Biochemist: The target is the Ras-associating domain of rat sorting nexin-27: SDVELRVALPDGATVTVRVKKNSTTDQVYQAIAAKVGMDSTTVNYFALFEVINHSFVRKLAPNEFPHKLYVQNYTSAVPGTCLTIRKWLF

The starting minibinder is: NIERLIAMLNELELMIANNREKIAARKKKYRADGVVFGDSEDDDDDADADAGDPDAQDKRSIVRVMKYFLRQRKRMYREVMRQLREELA

Folding the sequences together gives this model.
Amino acid sequence: SDVELRVALPDGATVTVRVKKNSTTDQVYQAIAAKVGMDSTTVNYFALFEVINHSFVRKLAPNEFPHKLYVQNYTSAVPGTCLTIRKWLF
Amino acid sequence: NIERLIAMLNELELMIANNREKIAARKKKYRADGVVFGDSEDDDDDADADAGDPDAQDKRSIVRVMKYFLRQRKRMYREVMRQLREELA
């Protein structure tokens, strides 16, 4: 069924969203936006990213699958992996 | 350029006011549910005030995220104001 994805902000705040295993980046991002009440302009300034090995930050394309990426990194024992929201289009 | 900056400031003022109202309304709703919030607008030190209650922790986290986005809009407002002052100097 559904999975819980934990998403961090640079200041240490976190939000957890409950989504389907096959939810896309867009669907996960929209779930976060709905949960915290992001307005339409705020959603345009930010995006969902992954951090790998504490250091490598990559923006997720709209049609990627964040849960699948998390599982792949976990099974590969890649440390310091998380989902985060970062500024975009600035 | 001055006209564009003034328009940006006006829109940012509306968004900041709206975000403040949304945060206040959310805190009021969660206080009715028994959630305790810190006294400052920056609630960085209120983690674990209701230790062992994951619903209260989640609700505080939601408000913290809303405050994070409000802070980013205030930073943008200050930057646009700085640019406007520079253009008027």

All structures and binding effects discussed here are predictions, with none coming from measurements.

Were the binder to carry D58E, how would it fare against the starting template?

Structural biologist: Likely on par, and equally poor. This lengthens an acidic side chain in helix 3, but neither version can be placed reliably on the target. The template stays.

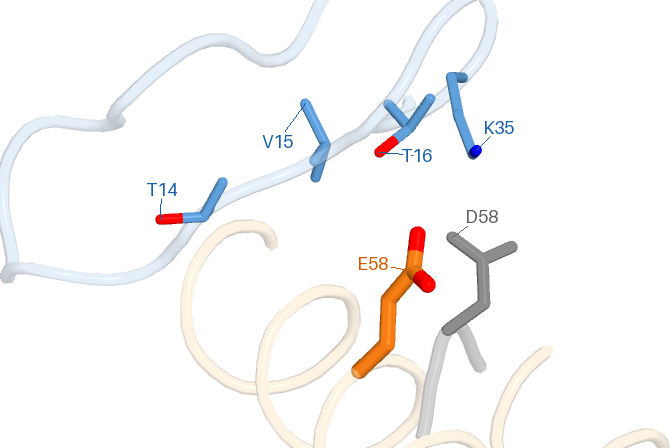
Binder substitution D58E, with the old side chain gray, the new one orange, and target residues T14, V15, T16 and K35 blue. Each close-up shows one of several predicted models, with close polar atoms joined by dashes; the text goes by what most predictions agree on, which may be fewer bonds.

Biochemist: What happens to binding with M15L, K22L and M76Y together?

Structural biologist: It probably stays just as poor. Two leucines in helix 1 and a tyrosine in helix 3 still yield no dependable complex, so none is kept.

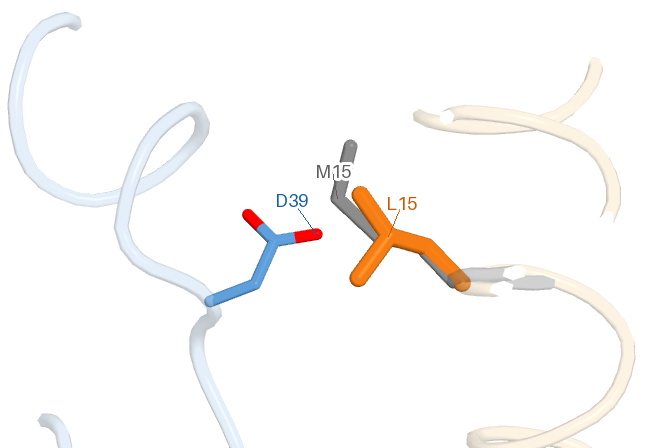
M15L near target D39, with the old binder laid onto the new pose.

Biochemist: I'm deciding whether to order M15L alone. Does it bind better or worse than the template?

Structural biologist: Neither, the prediction is equally weak. One hydrophobic side chain replaces another, and the binder's position remains unresolved.

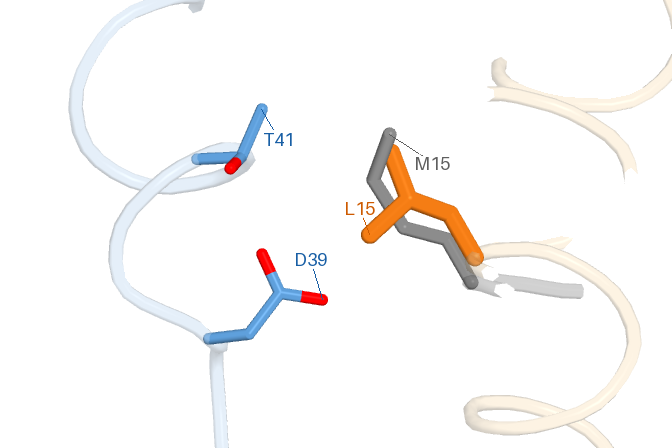
M15L with target D39 and T41.

Biochemist: Can I62W be regarded as beneficial?

Structural biologist: No, it is predicted to be inconsequential. A bulky aromatic ring on helix 3 leaves the docking uncertain, with no trustworthy contacts to interpret.

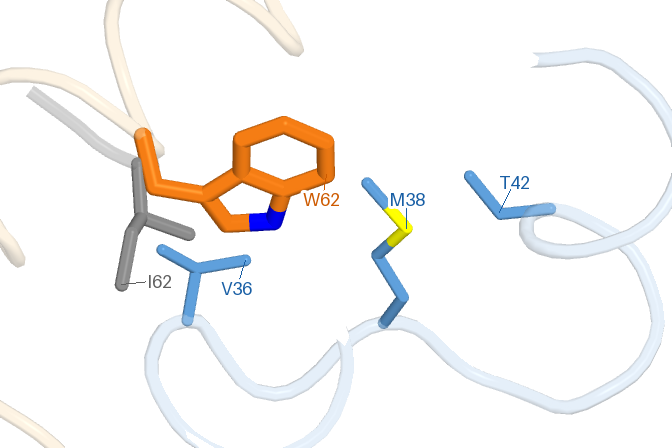
I62W near target V36, M38 and T42, with the old binder laid onto the new pose.

Biochemist: How would an S61A mutant fare?

Structural biologist: Likely as poorly as the template. Removing this hydroxyl from helix 3 does not settle how the proteins meet.

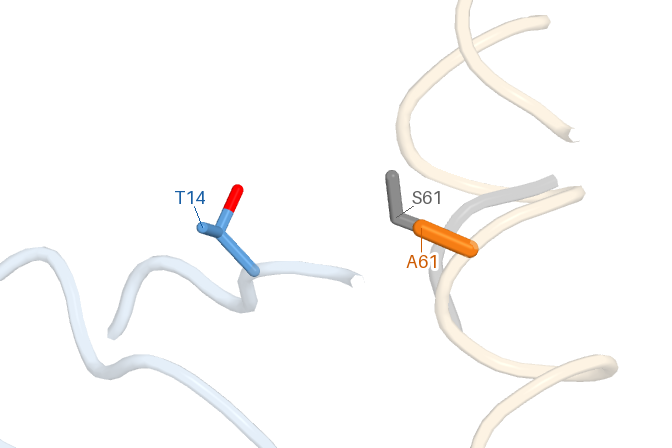
S61A beside target T14.

Biochemist: What happens when the binder carries K22H, V65Y and F69L?

Structural biologist: Binding probably stays level. Positions 22 and 65 gain rings and 69 loses one, yet no convincing arrangement emerges. The starting sequence remains the template.

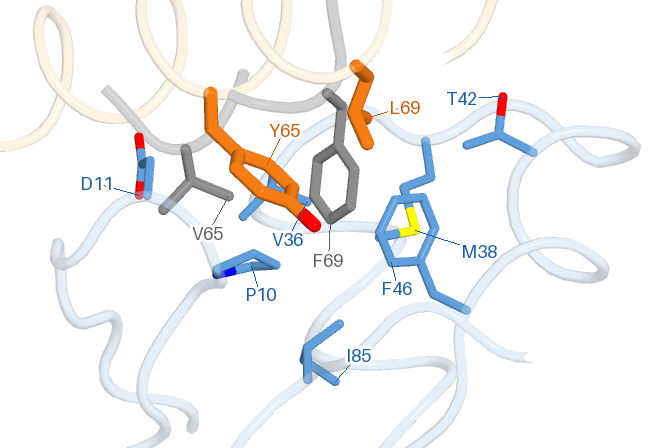
V65Y and F69L among target residues including P10, V36, F46 and I85.

Biochemist: If I order R75E, should I expect better or worse binding?

Structural biologist: Far better, by prediction. The binder now has a defined placement, with its E75 in helix 3 forming a salt bridge to target K87. The original arginine shares that lysine's positive charge, so the substitution plausibly turns repulsion into attraction. This mutant becomes the template.

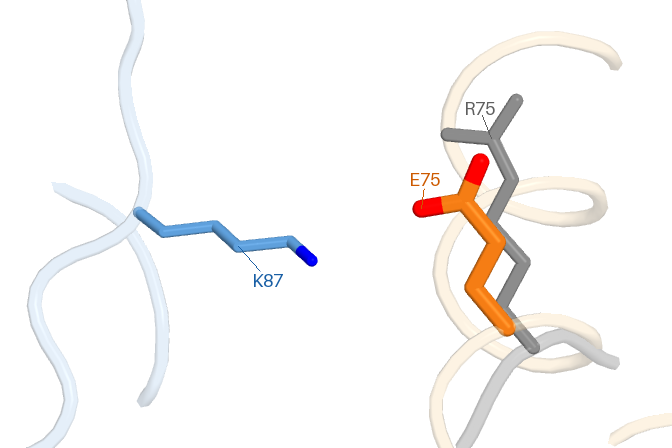
R75E with target K87.

Biochemist: Is the combination of D58E, V65L and R71Y beneficial?

Structural biologist: No, it is predicted to be severely detrimental, and the defined placement is lost. In the template's helix 3, D58 pairs with target K35, V65 rests against target L9 and V36, and R71 pairs with target D11. Tyrosine cannot supply that last salt bridge, and leucine may crowd the hydrophobic patch, but their effects cannot be separated. All three substitutions are dropped.

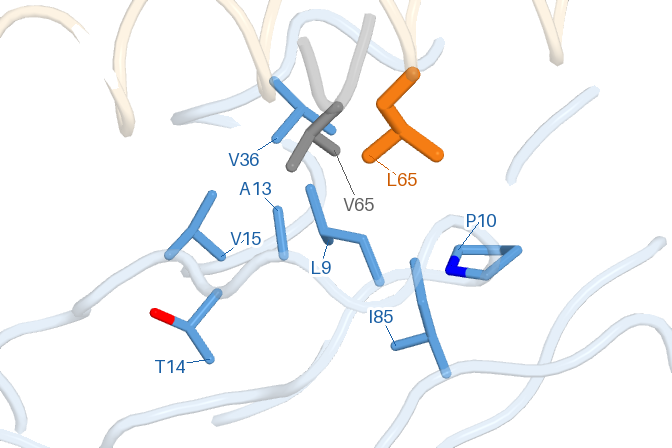
V65L among target residues including L9, A13, V15 and V36.

Biochemist: Were it to carry V65A, R73K and E86A, how would it compare?

Structural biologist: Likely slightly better. All three lie in helix 3. Where valine packed against target L9 and V36, alanine only grazes them, along with A13 and V15. Binder K73 preserves arginine's salt bridge to target D39 and hydrogen bond to T42, and hydrogen bonds to target T41 where arginine simply lay against it. Position 86 has no consistent contact either way.

Elsewhere, binder N19 and K22 gain hydrogen bonds to target D39 and the G37 backbone, respectively, while target V36 trades binder I62 for F69. No single substitution can take the credit, and all three enter the template.

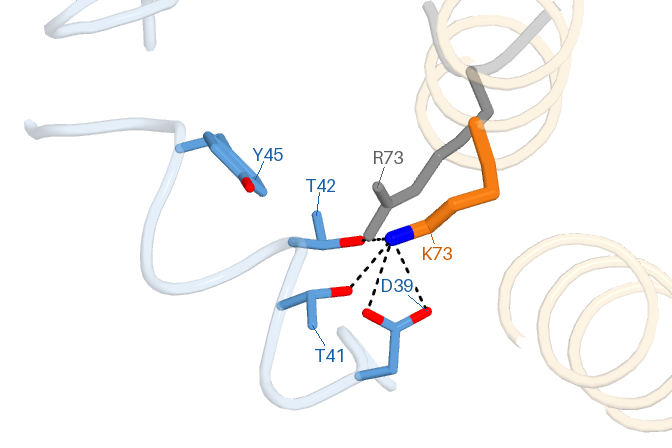
R73K with target D39, T41, T42 and Y45.

Biochemist: What do M15K, S61D and Y68I do to binding?

Structural biologist: It probably deteriorates sharply, with no reliable complex left. In the template, M15 touches target T41, S61 hydrogen bonds to target T14 through side chain and backbone, and Y68 lies across target L9, P10, D11 and F46. New charges may be costly to bury, and isoleucine lacks the ring's reach. Any of these could be responsible, and none is kept.

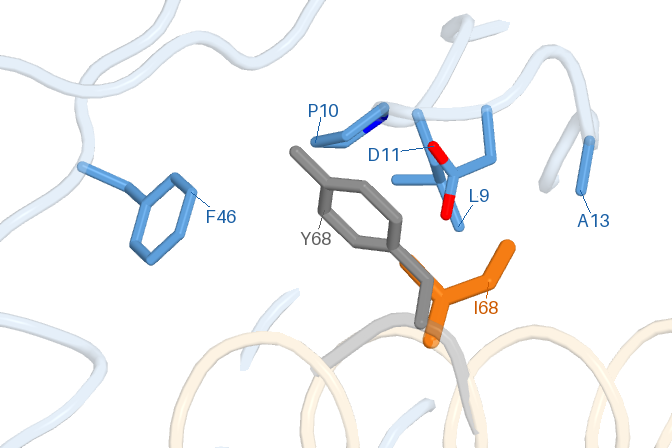
Y68I with target L9, P10, D11, A13 and F46.

Biochemist: Suppose I order D58E alone on this template. Better or worse?

Structural biologist: Worse, as predicted binding drops. Aspartate only brushes target T16 and K35, whereas glutamate forms a salt bridge with K35, hydrogen bonds to the T16 backbone and touches V15. Binder A65 also gains packing with target V36. However, binder K22, R64 and Y68 lose contacts with target G37, A13 and L9, respectively. The local gains may come at the expense of the wider fit, and aspartate stays.

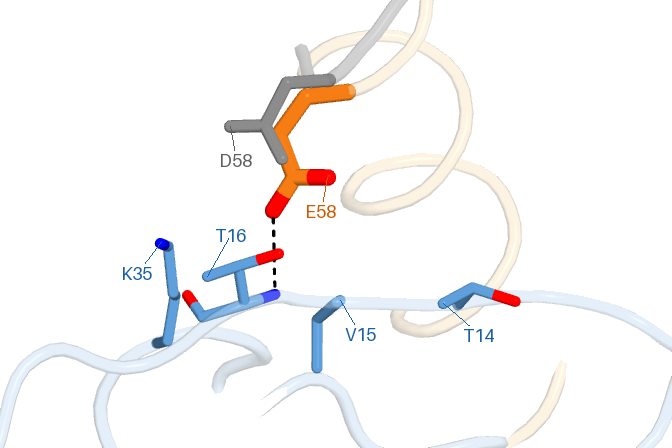
D58E with target T14, V15, T16 and K35.

Biochemist: Can M15L be regarded as beneficial on the current template?

Structural biologist: Yes, it is predicted to be beneficial. Methionine contacts target T41, while leucine reaches both T41 and Y45. Along helix 1, binder M8 now meets target F90, and binder E11 touches target T41 and hydrogen bonds to Y45. Binder N19 loses its bond to target D39, and binder F69 leaves target L9 and T42.

The branched side chain may seat helix 1 more snugly. It makes no evident difference in the starting sequence, which suggests it needs an established interface. M15L joins the template.

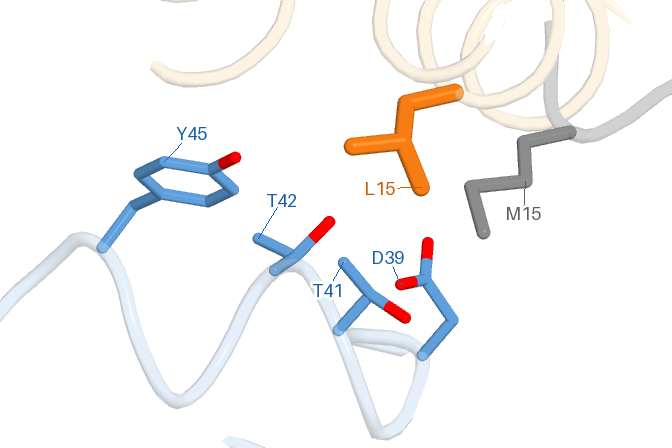
M15L with target D39, T41, T42 and Y45.

Biochemist: With that leucine in place, how would D58E fare?

Structural biologist: Likely worse than the template. Both acids form a salt bridge with target K35, so the extra length adds no partner. Binder R64 gains a hydrogen bond to the target's D11 backbone and binder F69 regains target L9, but binder E79 and V80 both lose target F90. A small shift of helix 3 could explain this. D58 is retained.

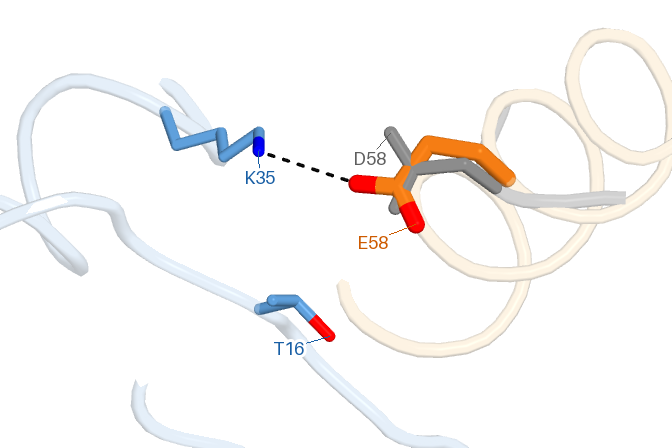
D58E with target T16 and K35.

Biochemist: What happens with I62V?

Structural biologist: Binding probably stays level. Isoleucine leans on target K35, and the smaller valine touches both K35 and V36. Binder F69 picks up target L9, while binder S61 and Y68 lose hydrogen bonds to the target backbone and binder Q72 loses packing against target K87. These changes seem to balance, and the template stands.

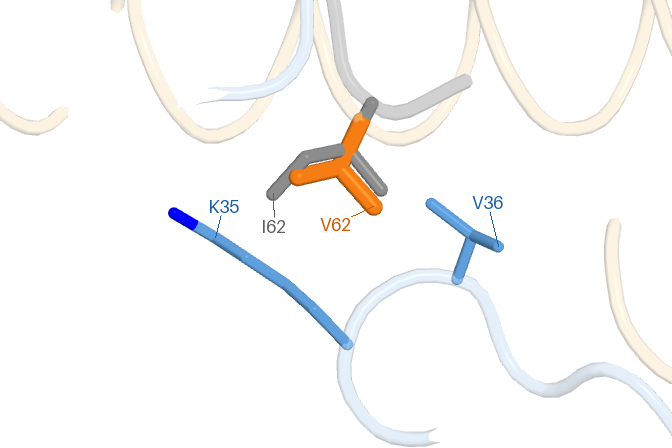
I62V with target K35 and V36.

Biochemist: I'm considering ordering K22Y. Does it bind better or worse?

Structural biologist: Worse, with binding expected to drop. The binder's lysine hydrogen bonds to the backbone of target G37, in a loop. Tyrosine instead lies against target D39, and binder I62 gains target V36. A flexible, positive hydrogen bond donor may suit this loop better than a ring does. Lysine stays.

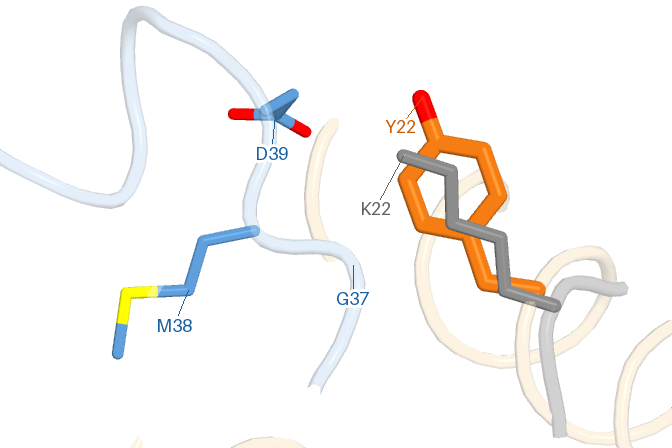
K22Y with target G37, M38 and D39.

Biochemist: Does M8H count as beneficial?

Structural biologist: No, it is likely inconsequential. Histidine keeps methionine's contact with target F90 and adds packing and a hydrogen bond with target Y45. The contacts do not explain why that brings no gain, and the template is unchanged.

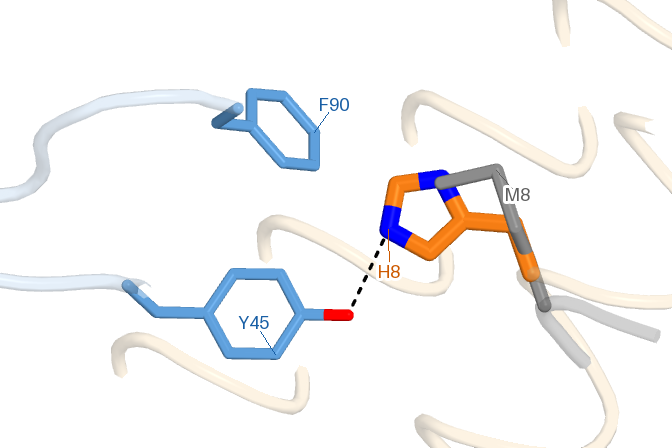
M8H with target Y45 and F90.

Biochemist: How would a mutant with E11N, L15T and K73N compare?

Structural biologist: Likely worse. Binder E11 engages target T41 and Y45, but the shorter asparagine holds neither. Threonine at 15 keeps target T41 and hydrogen bonds to D39, yet gives up Y45. Asparagine at 73 retains the hydrogen bond to target T42 without lysine's packing.

Among other shifts, binder L12 picks up target Y45, while binder M8 and M76 lose target F90 and K87, respectively. Shorter, polar side chains may cover this surface less well, though no substitution can be singled out. None is adopted.

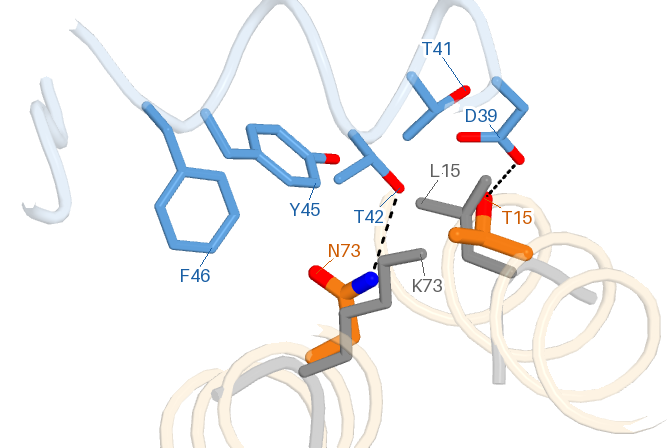
L15T and K73N with target D39, T41, T42, Y45 and F46.

Biochemist: What happens to binding with the reversion A65V?

Structural biologist: It probably stays level. Valine turns alanine's glancing contacts into packing against target L9, V15 and V36, and binder I62 also reaches V36. In exchange, binder S61 loses its bond to the target's T14 backbone, and binder R64 and F69 lose target A13 and V36, respectively. Either small residue seems acceptable, and alanine remains.

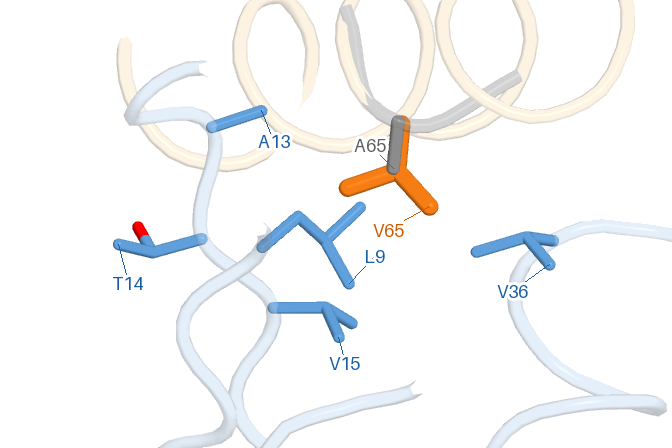
A65V with target L9, A13, T14, V15 and V36.

Biochemist: If I order V80W, is it likely to bind better or worse?

Structural biologist: Worse, as predicted binding falls. Valine in helix 3 sits against target F90, whereas tryptophan lies on target Y45. Binder M8 loses F90 too, and binder E11 loses its bond to target Y45 and its packing with T41. New contacts, including a hydrogen bond from binder E11 to target T41, apparently do not compensate. The large ring may disturb helix 1, and valine is kept.

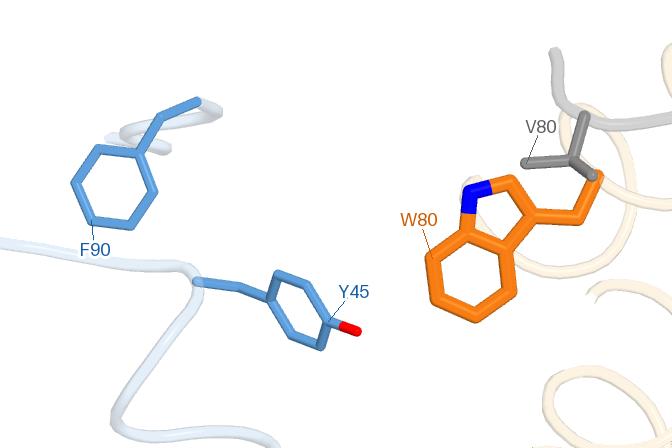
V80W with target Y45 and F90.

Biochemist: Which design is best overall?

Structural biologist: The template carrying M15L, V65A, R73K, R75E and E86A. It is predicted to bind far better than the start, although its modelled interface is only moderately certain. Its sequence is: NIERLIAMLNELELLIANNREKIAARKKKYRADGVVFGDSEDDDDDADADAGDPDAQDKRSIVRAMKYFLRQKKEMYREVMRQLRAELA

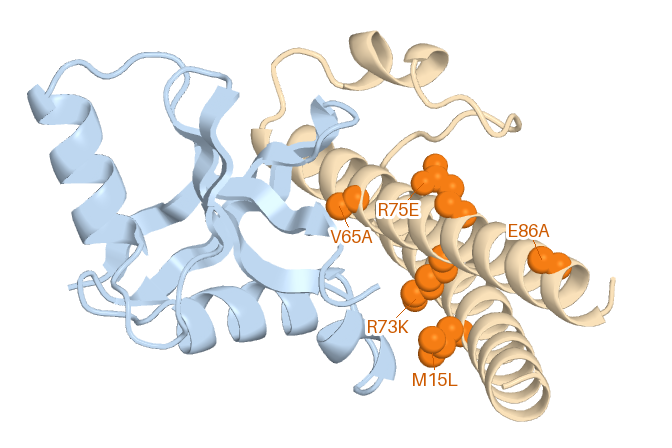
The whole final complex, with the target pale blue, the binder pale orange and side chains that differ from the start as orange spheres.

Biochemist: What does this target want from a binder?

Structural biologist: The predictions most clearly favor glutamate at binder position 75, opposite target K87, followed by leucine at 15 against target T41 and Y45.

Helix 3 carries most of the interface. Its aromatic Y68 covers target L9, P10 and D11, its F69 meets target V36, M38, F46 and I85, and its hydrophobic M76 and V80 gather around target F90. Polar contacts surround these: binder S61 to target T14, binder K22 to the target's G37 backbone, binder K73 to target T42, and binder D58 to target K35. Several of these roles rest on modelled contacts rather than isolated substitutions.

The predictions tolerate methionine or histidine at binder position 8, isoleucine or valine at 62, and alanine or valine at 65. They disfavor glutamate at 58, tyrosine at 22, tryptophan at 80, and short polar residues at 11, 15 and 73 together. The heaviest predicted losses come from combining D58E, V65L and R71Y, or M15K, S61D and Y68I. Overall they favor side chains that suit the whole interface, since extra contacts at one position can cost others elsewhere.